# Reading a Nanobody Interface, One Variant at a Time

The target is a DUF6950 domain-containing protein from unclassified Mesorhizobium, and the binder is a nanobody of 119 residues. Every structure and every binding outcome here is a computer prediction; nothing has been measured at the bench. Residues are numbered sequentially along each chain, not by an antibody scheme.

Target sequence: MTEAERMEAVRGFIAVEMLKPYEKGVTCCGATVDKWVRRLTGFSPLAAAGRQLRDAEDAIAILSEPQSFVVTVNRVARSAGFKKTREPIPGDVGIVAHNDILYPAVHAGNIWFSRHSTGAIAIPIERYWKAWRIE

Starting binder sequence: QVQLVESGGGLVQAGGSLRLSCAASGSIGDINVMGWYRQAPGKQRELVATINDLGQTYYADSVKGRFTISRDNAKNTVYLQMNSLKPEDTAVYYCRHQSLTRDGLPDYWGQGTQVTVSS

Structure prediction before any mutation:
């Protein structure tokens, strides 16, 4: 896919995700990023993690332990062959901070997109911890 | 900043129809969603229907087949056509606008319009 095609696919994905109400285990941060990665690659990060991010309480517990979360993301990315990048492009996945909690997020051009129990998260594109090329 | 003006509410007999309108003005983001939420006395506000800038829609199960959301992008206005109304549809209906921007997801609500369905 070209970068333009990746941006259009991400835009369409986010437009659909923004229609939906928050629903634990369905439209949370982990489920949203998993859905995107599956759409783009067929690979499920959640299945590979062996961790069951079924609801917001699970997500909050994992996100409150940043060392464990980062280790898990690194392991899953390595198992899928996703390489770290310092120049992320639309459709890549990153780790962003919001209110002192780390979240998985999708690169959406000008922002990182994620979700949590109170709604969607948009973080300026320059503000991320790590990013991986998803292909 | 976005301002929202709702209209079209009122009193109607069960089985009747109403059409709600919500006009948005101000700074409209690139990716955006408008929609309708409702709140009956003693209940929490609930999603009724939403529509994005691409024309895709989402409906609550309780209104599927009876309500239709549509959008006129030239007027930045969304409409809710409410058919086969039931007393259970009685509520204050609120228009909502959300857009994805570099500075976050600003979230705007209208003042609400009363819909009352009598038996």

The site on the target is mostly greasy. Helix residues Ile14, Ala15, Met18 and Leu19 lie beside strand residues Ile111, Phe113, Ala120 and Ala122, with Pro21 and Pro124 in nearby loops. Two charges stand out: Arg11 and Glu126.

The starting binder meets the greasy surface with Ile31, Val33, Leu47, Tyr58, Leu100 and Leu105. Its Asp30 forms a salt bridge with the target's Arg11, and its Arg102 forms one with Glu126. Thr50 and Asn52 hydrogen-bond to the target's backbone at Leu19 and Ala15.

Each variant below changes the current lead, the best design so far. Try to guess each answer before reading on.

## 1. Positions 58, 99 and 106

Tell me whether Tyr58Leu/Ser99Gly/Pro106Leu affects how the binder binds the target. It seems to: predicted binding improves, and all three replacements carry forward. In CDR2, Tyr58 packs on the target's Leu19, Lys20 and Pro21; Leu58 keeps the first two. In CDR3, Ser99 only grazes Met18 and Gly99 makes no steady contact, while position 106 has none before or after. Elsewhere, Leu54 gains Ala15 and Arg102 gains Pro124. Leucine's greasy side chain probably suits Leu19, but the gain cannot be assigned to one replacement.

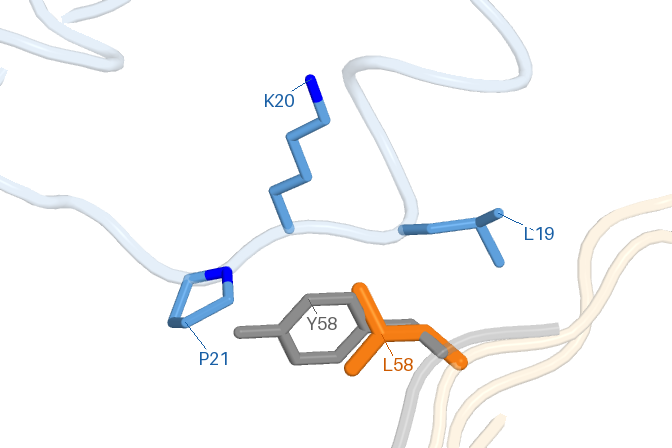
Close-up of Tyr58Leu near the target's Leu19, Lys20 and Pro21, with the old side chain gray, the new one orange and the target's residues blue. Only one of the repeated predictions is pictured each time, with dashes for its possible hydrogen bonds; the description keeps to bonds found in a majority of the models.

## 2. Positions 33, 100 and 105

Which direction does binding move with Val33Thr/Leu100Phe/Leu105Val? Downward, by a large predicted margin, so the current lead stays. Yet contacts mostly grow. Thr33 still touches the target's Met18 and Leu19, Phe100 adds Ile14 and Ala120, and Val105 packs on Ala120, Ile121 and Ala122. The only listed loss is Arg102's packing on Pro124. The contacts do not explain the drop; one possibility is that threonine's polar group sits poorly against greasy Met18 and Leu19.

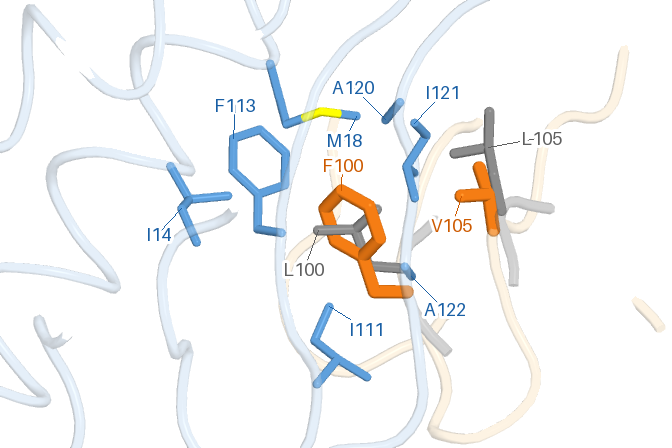
Close-up of Leu100Phe and Leu105Val, with target residues including Met18, Phe113, Ala120 and Ala122.

## 3. Positions 52, 58 and 102

Does Asn52Leu/Leu58Asn/Arg102Tyr strengthen how the binder holds onto the target? No, predicted binding gets weaker, and the current lead stays. Leu52 keeps Ala15 but loses Asn52's hydrogen bond to that residue's backbone and its packing on Leu19. Asn58 makes no steady contact. Tyr102 finds new partners, among them the target's His98, Asn99 and Ala122, but gives up the salt bridge with Glu126. The whole pose shifts, and Thr50 loses its hydrogen bond at Leu19. Tyrosine's lack of charge likely matters, since it cannot replace that salt bridge.

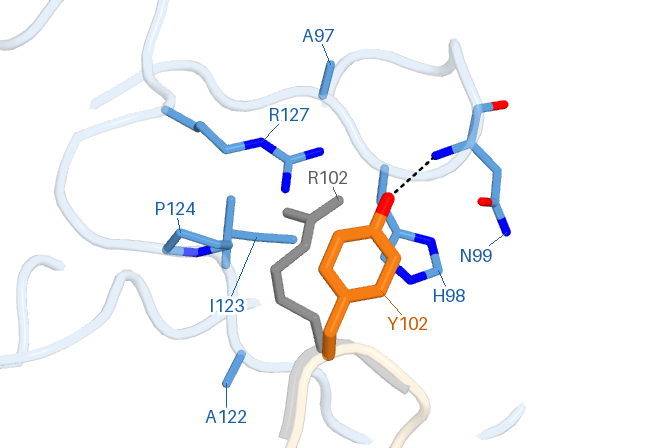
Close-up of Arg102Tyr, with the old binder laid onto the new pose, near the target's His98, Asn99, Ala122 and Pro124.

## 4. Positions 30, 56 and 57

Does Asp30Gly/Gln56Arg/Thr57Lys hurt the binder's binding? Yes, the prediction is much worse, and the current lead stays. In the lead, Asp30 pairs with the target's Arg11, while Gln56 and Thr57 make only light contacts around Leu19. The variant has no reliable predicted placement, so its new contacts cannot be read. A plausible factor is that glycine has no charge to offer Arg11.

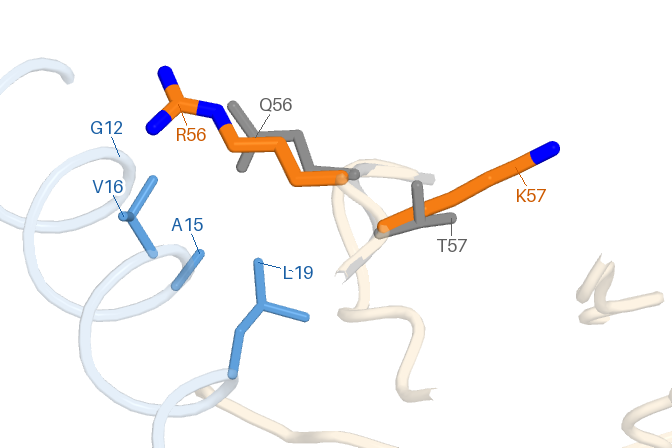
Close-up of Gln56Arg and Thr57Lys, with the variant laid onto the earlier design's pose, near the target's Gly12, Ala15, Val16 and Leu19.

## 5. Positions 33, 54 and 102

Does Val33Ile/Leu54Tyr/Arg102Ile leave binding intact? No, it is predicted to impair binding severely, and the current lead stays. Before the change, Val33 packs on the target's Met18 and Leu19, Leu54 on Ala15, and Arg102 on Pro124 while also pairing with Glu126. Afterward the model cannot settle on a pose. Isoleucine at 102 carries no charge, so losing the partner for Glu126 may contribute.

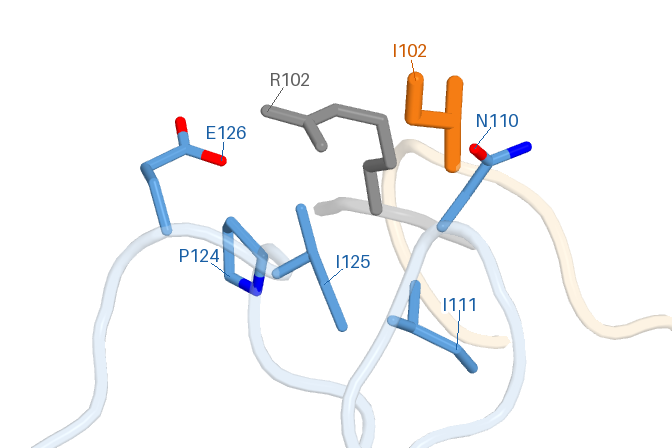
Close-up of Arg102Ile near the target's Asn110, Ile111, Pro124, Ile125 and Glu126.

## 6. Positions 52, 58 and 102

Tell me whether Asn52Lys/Leu58Val/Arg102Val affects how the binder binds the target. It seems to: predicted binding weakens, and the current lead stays. Lys52 moves its hydrogen bond to the backbone of the target's Gly12 and keeps only Ala15 as a packing partner. Val58 loses steady contact, and Val102 still packs on Pro124 but cannot pair with Glu126. The pose shifts: Asp30 gains Asn110 and Ile31 gains Met18, while Val33 loses Met18 and Leu19. Valine's missing charge probably accounts for part of the loss.

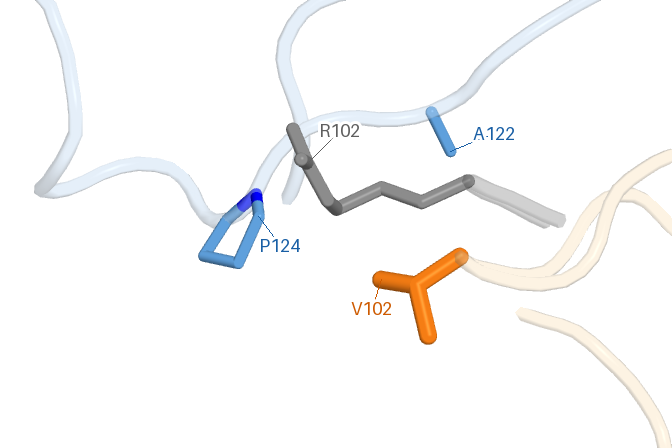
Close-up of Arg102Val, with the old binder laid onto the new pose, near the target's Ala122 and Pro124.

## 7. Positions 53, 56 and 105

Which direction does binding move with Asp53Tyr/Gln56Glu/Leu105Pro? Upward, according to the prediction, and all three replacements join the current lead. Asp53 has no steady contact, whereas Tyr53 hydrogen-bonds to the target's Arg11 and packs on Ala15. Glu56 touches the surface as lightly as Gln56 did. Pro105 packs on Ala120, which Leu105 only brushes. Thr50 also gains packing on Leu19, though Leu54 loosens from Ala15. Tyrosine combines a ring with a polar group, which may suit this mixed spot, but the replacements arrive together and share the credit.

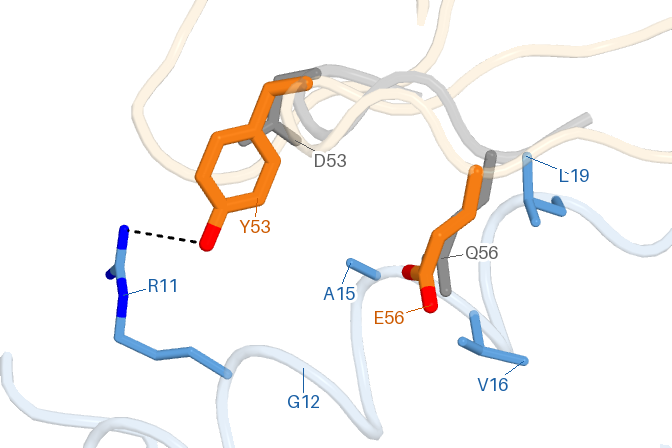
Close-up of Asp53Tyr and Gln56Glu near the target's Arg11, Gly12, Ala15, Val16 and Leu19.

## 8. Positions 30, 31 and 105

Does Asp30Ile/Ile31Asn/Pro105Leu strengthen how the binder holds onto the target? No, predicted binding gets much weaker, and the current lead stays. Ile30 has no steady contact where Asp30 had a salt bridge with the target's Arg11. Asn31 keeps Ile14 but loses Arg11 and Ala15. Leu105 still packs on Ala120, while Arg102 loses Ile111 and Pro124. Swapping a charged side chain for a greasy one opposite Arg11 is a likely contributor.

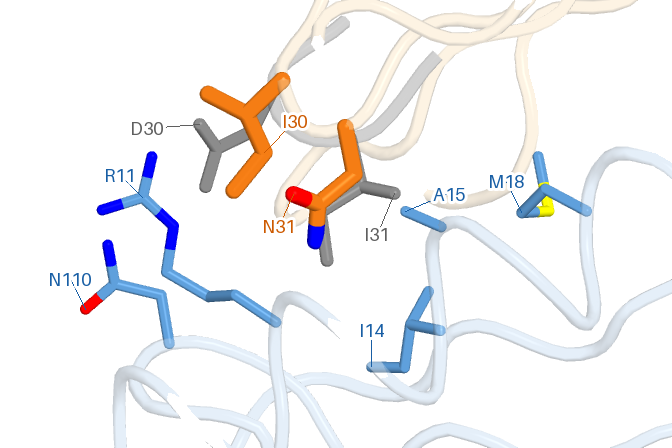
Close-up of Asp30Ile and Ile31Asn near the target's Arg11, Ile14, Ala15, Met18 and Asn110.

## 9. Positions 31, 50 and 54

Does Ile31Thr/Thr50Asp/Leu54Tyr hurt the binder's binding? Yes, it is predicted to, and the current lead stays. Thr31 holds only the target's Ile14. Asp50 loses both the hydrogen bond to Leu19's backbone and the packing there. Tyr54 packs on Ala15 more firmly than Leu54, but Tyr53 loses its hydrogen bond to Arg11, and Leu47 lets go of Pro21. A charged aspartate is probably a poor match for greasy Leu19.

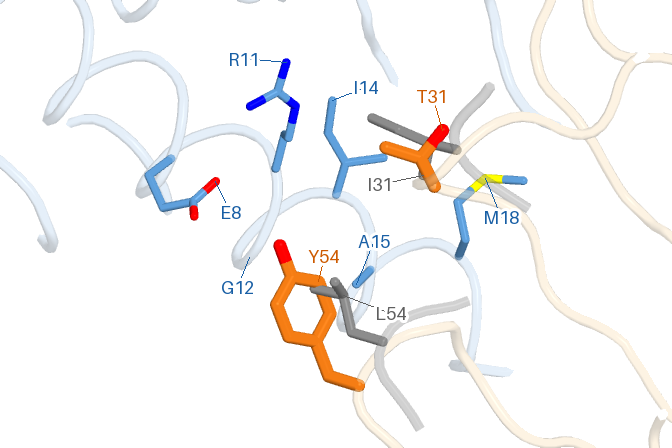
Close-up of Ile31Thr and Leu54Tyr, with target residues including Arg11, Ile14, Ala15 and Met18.

## 10. Positions 30, 53 and 54

Does Asp30Tyr/Tyr53Ala/Leu54Ala leave binding intact? No, the predicted loss is large, and the current lead stays. In the lead, Asp30 and Tyr53 both engage the target's Arg11, Tyr53 also packs on Ala15, and Leu54 sits lightly nearby. No trustworthy pose emerges for the variant. Alanine is too small and nonpolar to replace tyrosine's contacts, which may be part of the problem.

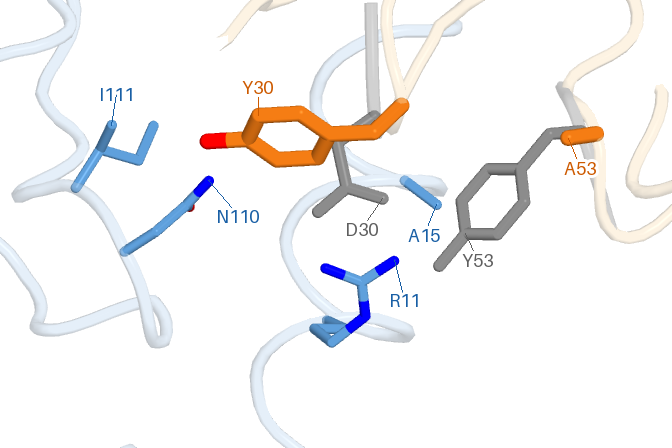
Close-up of Asp30Tyr and Tyr53Ala, with the variant laid onto the earlier design's pose, near the target's Arg11, Ala15, Asn110 and Ile111.

## 11. Positions 30, 99 and 104

Tell me whether Asp30Glu/Gly99Ala/Gly104Ser affects how the binder binds the target. It seems to: binding is predicted to weaken sharply, and the current lead stays. Glu30 keeps the salt bridge with the target's Arg11, and Ala99 grazes Met18 as Gly99 did. Ser104 loses a light touch on Ala122, which Pro105 now reaches. Around them, Ile31 loses Ile14 and Ala15, and Tyr53 loses its hydrogen bond to Arg11. Glutamate's extra length may disturb these neighbors, though the contacts only partly explain so large a drop.

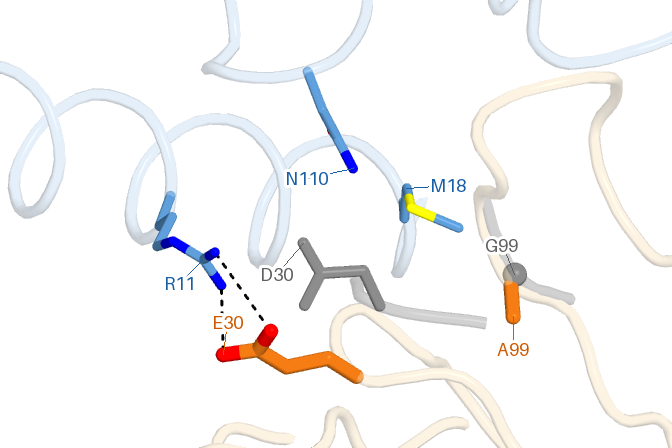
Close-up of Asp30Glu and Gly99Ala near the target's Arg11, Met18 and Asn110.

## 12. Positions 51, 52 and 56

Which direction does binding move with Ile51Leu/Asn52Leu/Glu56Trp? Downward, and far, in the prediction; the current lead stays. Asn52 is the main contact at stake, with its hydrogen bond to Ala15's backbone and packing on the target's Ala15 and Leu19. Ile51 and Glu56 touch the target only lightly. The variant's placement is too uncertain to interpret. Leucine's side chain cannot form Asn52's hydrogen bond, a probable cost.

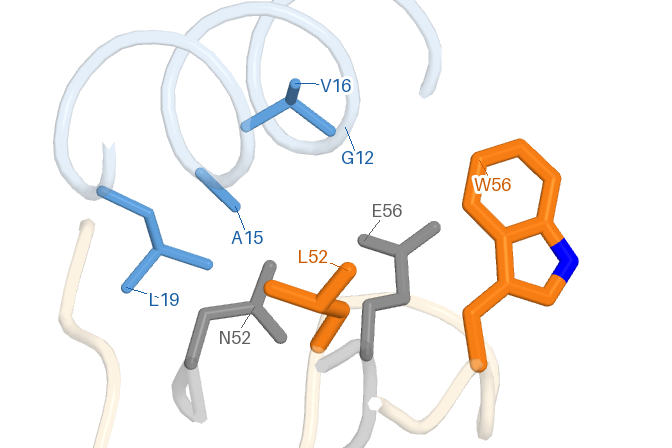
Close-up of Asn52Leu and Glu56Trp near the target's Gly12, Ala15, Val16 and Leu19.

## 13. Positions 52, 57 and 58

Does Asn52His/Thr57Ile/Leu58Ile strengthen how the binder holds onto the target? No, predicted binding gets weaker, and the current lead stays. His52 still packs on the target's Ala15 but loses the hydrogen bond there and the contact with Leu19. Ile57 and Ile58 make no steady contact, so Leu58's packing on Leu19 goes too. Thr50 loses its hydrogen bond, and Leu47 loses Pro21. Histidine is polar but bulkier than asparagine, so size may be the obstacle at 52.

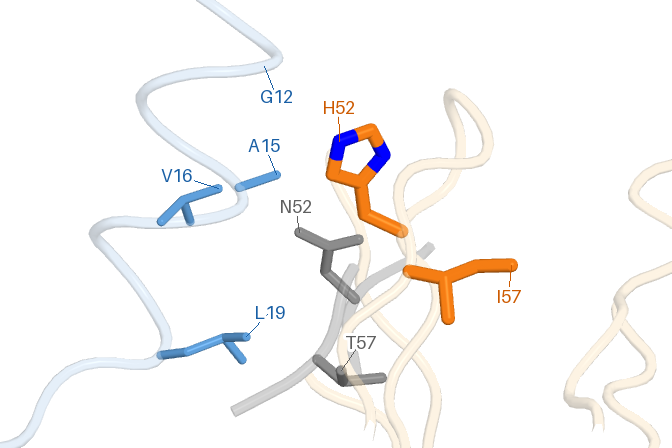
Close-up of Asn52His and Thr57Ile near the target's Gly12, Ala15, Val16 and Leu19.

## 14. Positions 50, 51 and 53

Does Thr50Glu/Ile51Lys/Tyr53Lys hurt the binder's binding? Yes, severely, by the prediction, and the current lead stays. Thr50 normally hydrogen-bonds to the backbone of the target's Leu19 and packs on it, while Tyr53 serves Arg11 and Ala15. With the replacements, the modelled pose is not dependable. Lysine at 53 would bring a positive charge toward the already positive Arg11, a likely clash of charge.

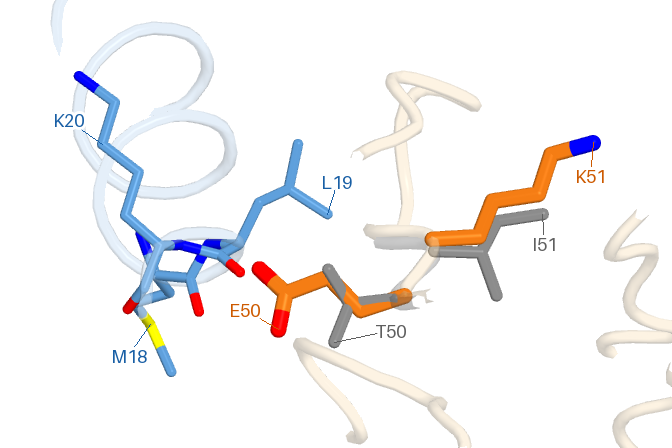
Close-up of Thr50Glu and Ile51Lys, with the variant laid onto the earlier design's pose, near the target's Met18, Leu19 and Lys20.

## 15. Positions 30, 52 and 56

Does Asp30Glu/Asn52Trp/Glu56Met leave binding intact? No, it is predicted to impair binding greatly, and the current lead stays. The lead's Asp30 pairs with the target's Arg11, Asn52 holds Ala15 and Leu19, and Glu56 makes only light contact. The variant cannot be placed with confidence. Tryptophan is far larger than asparagine, so crowding at 52 is a reasonable suspicion.

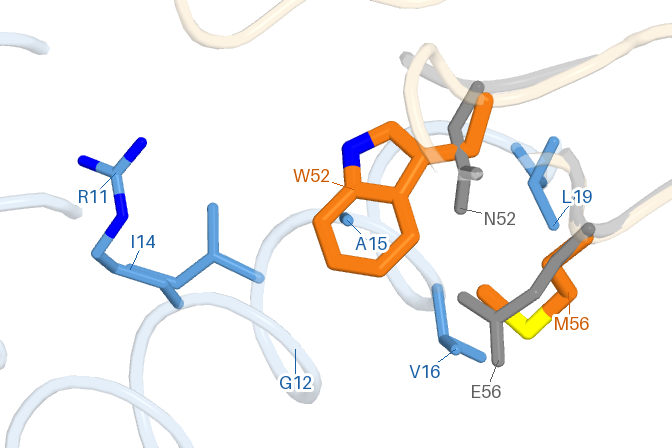
Close-up of Asn52Trp and Glu56Met, with the variant laid onto the earlier design's pose, near the target's Arg11, Ala15, Val16 and Leu19.

## The final lead

The overall best is the variant from section 7. It joins Tyr58Leu/Ser99Gly/Pro106Leu with Asp53Tyr/Gln56Glu/Leu105Pro, and its predicted binding is far better than the starting design's.

Final binder sequence: QVQLVESGGGLVQAGGSLRLSCAASGSIGDINVMGWYRQAPGKQRELVATINYLGETLYADSVKGRFTISRDNAKNTVYLQMNSLKPEDTAVYYCRHQGLTRDGPLDYWGQGTQVTVSS

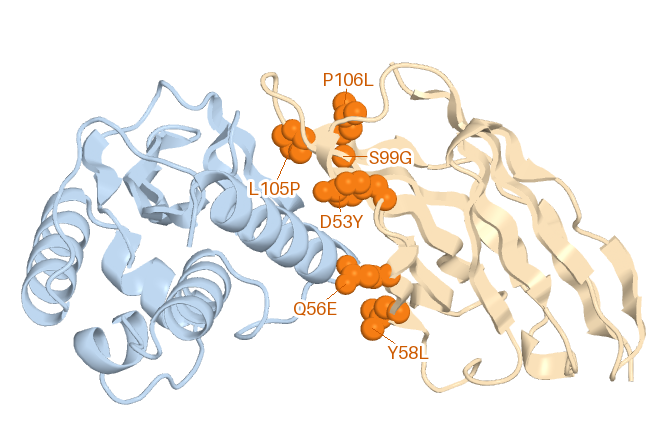
The whole final complex, with the target pale blue, the binder pale orange and the side chains that differ from the start shown as orange spheres.

## What this target wants from a binder

The predictions favor a greasy binder surface pinned by a few well-placed polar contacts. Replacements always came in threes, so these lessons are tendencies, not proofs.

At the charged edges, they favor aspartate at 30 for the target's Arg11 and arginine at 102 for Glu126. Uncharged side chains at either position appear only in weaker variants. Glutamate at 30 can keep the salt bridge, yet both variants carrying it fall far behind.

In CDR2, they favor asparagine at 52, where leucine, lysine, histidine and tryptophan all accompany losses, and threonine at 50, where acidic side chains do. Tyrosine at 53 engages both Arg11 and Ala15; alanine and lysine there accompany large losses. Leucine at 58 keeps hold of Leu19, while asparagine, valine and isoleucine lose steady contact.

For the greasy core, isoleucine at 31, valine at 33 and leucine at 100 remain the favored choices, though evidence at 33 and 100 is thin. Proline at 105 belongs to the best design, but its own share is unknown, as is that of glutamate at 56.

Avoid removing the charges that face Arg11 and Glu126, putting acids against Leu19, or crowding position 52. And do not judge by contact count alone: the variant with phenylalanine at 100 gains contacts and is still predicted to bind much worse.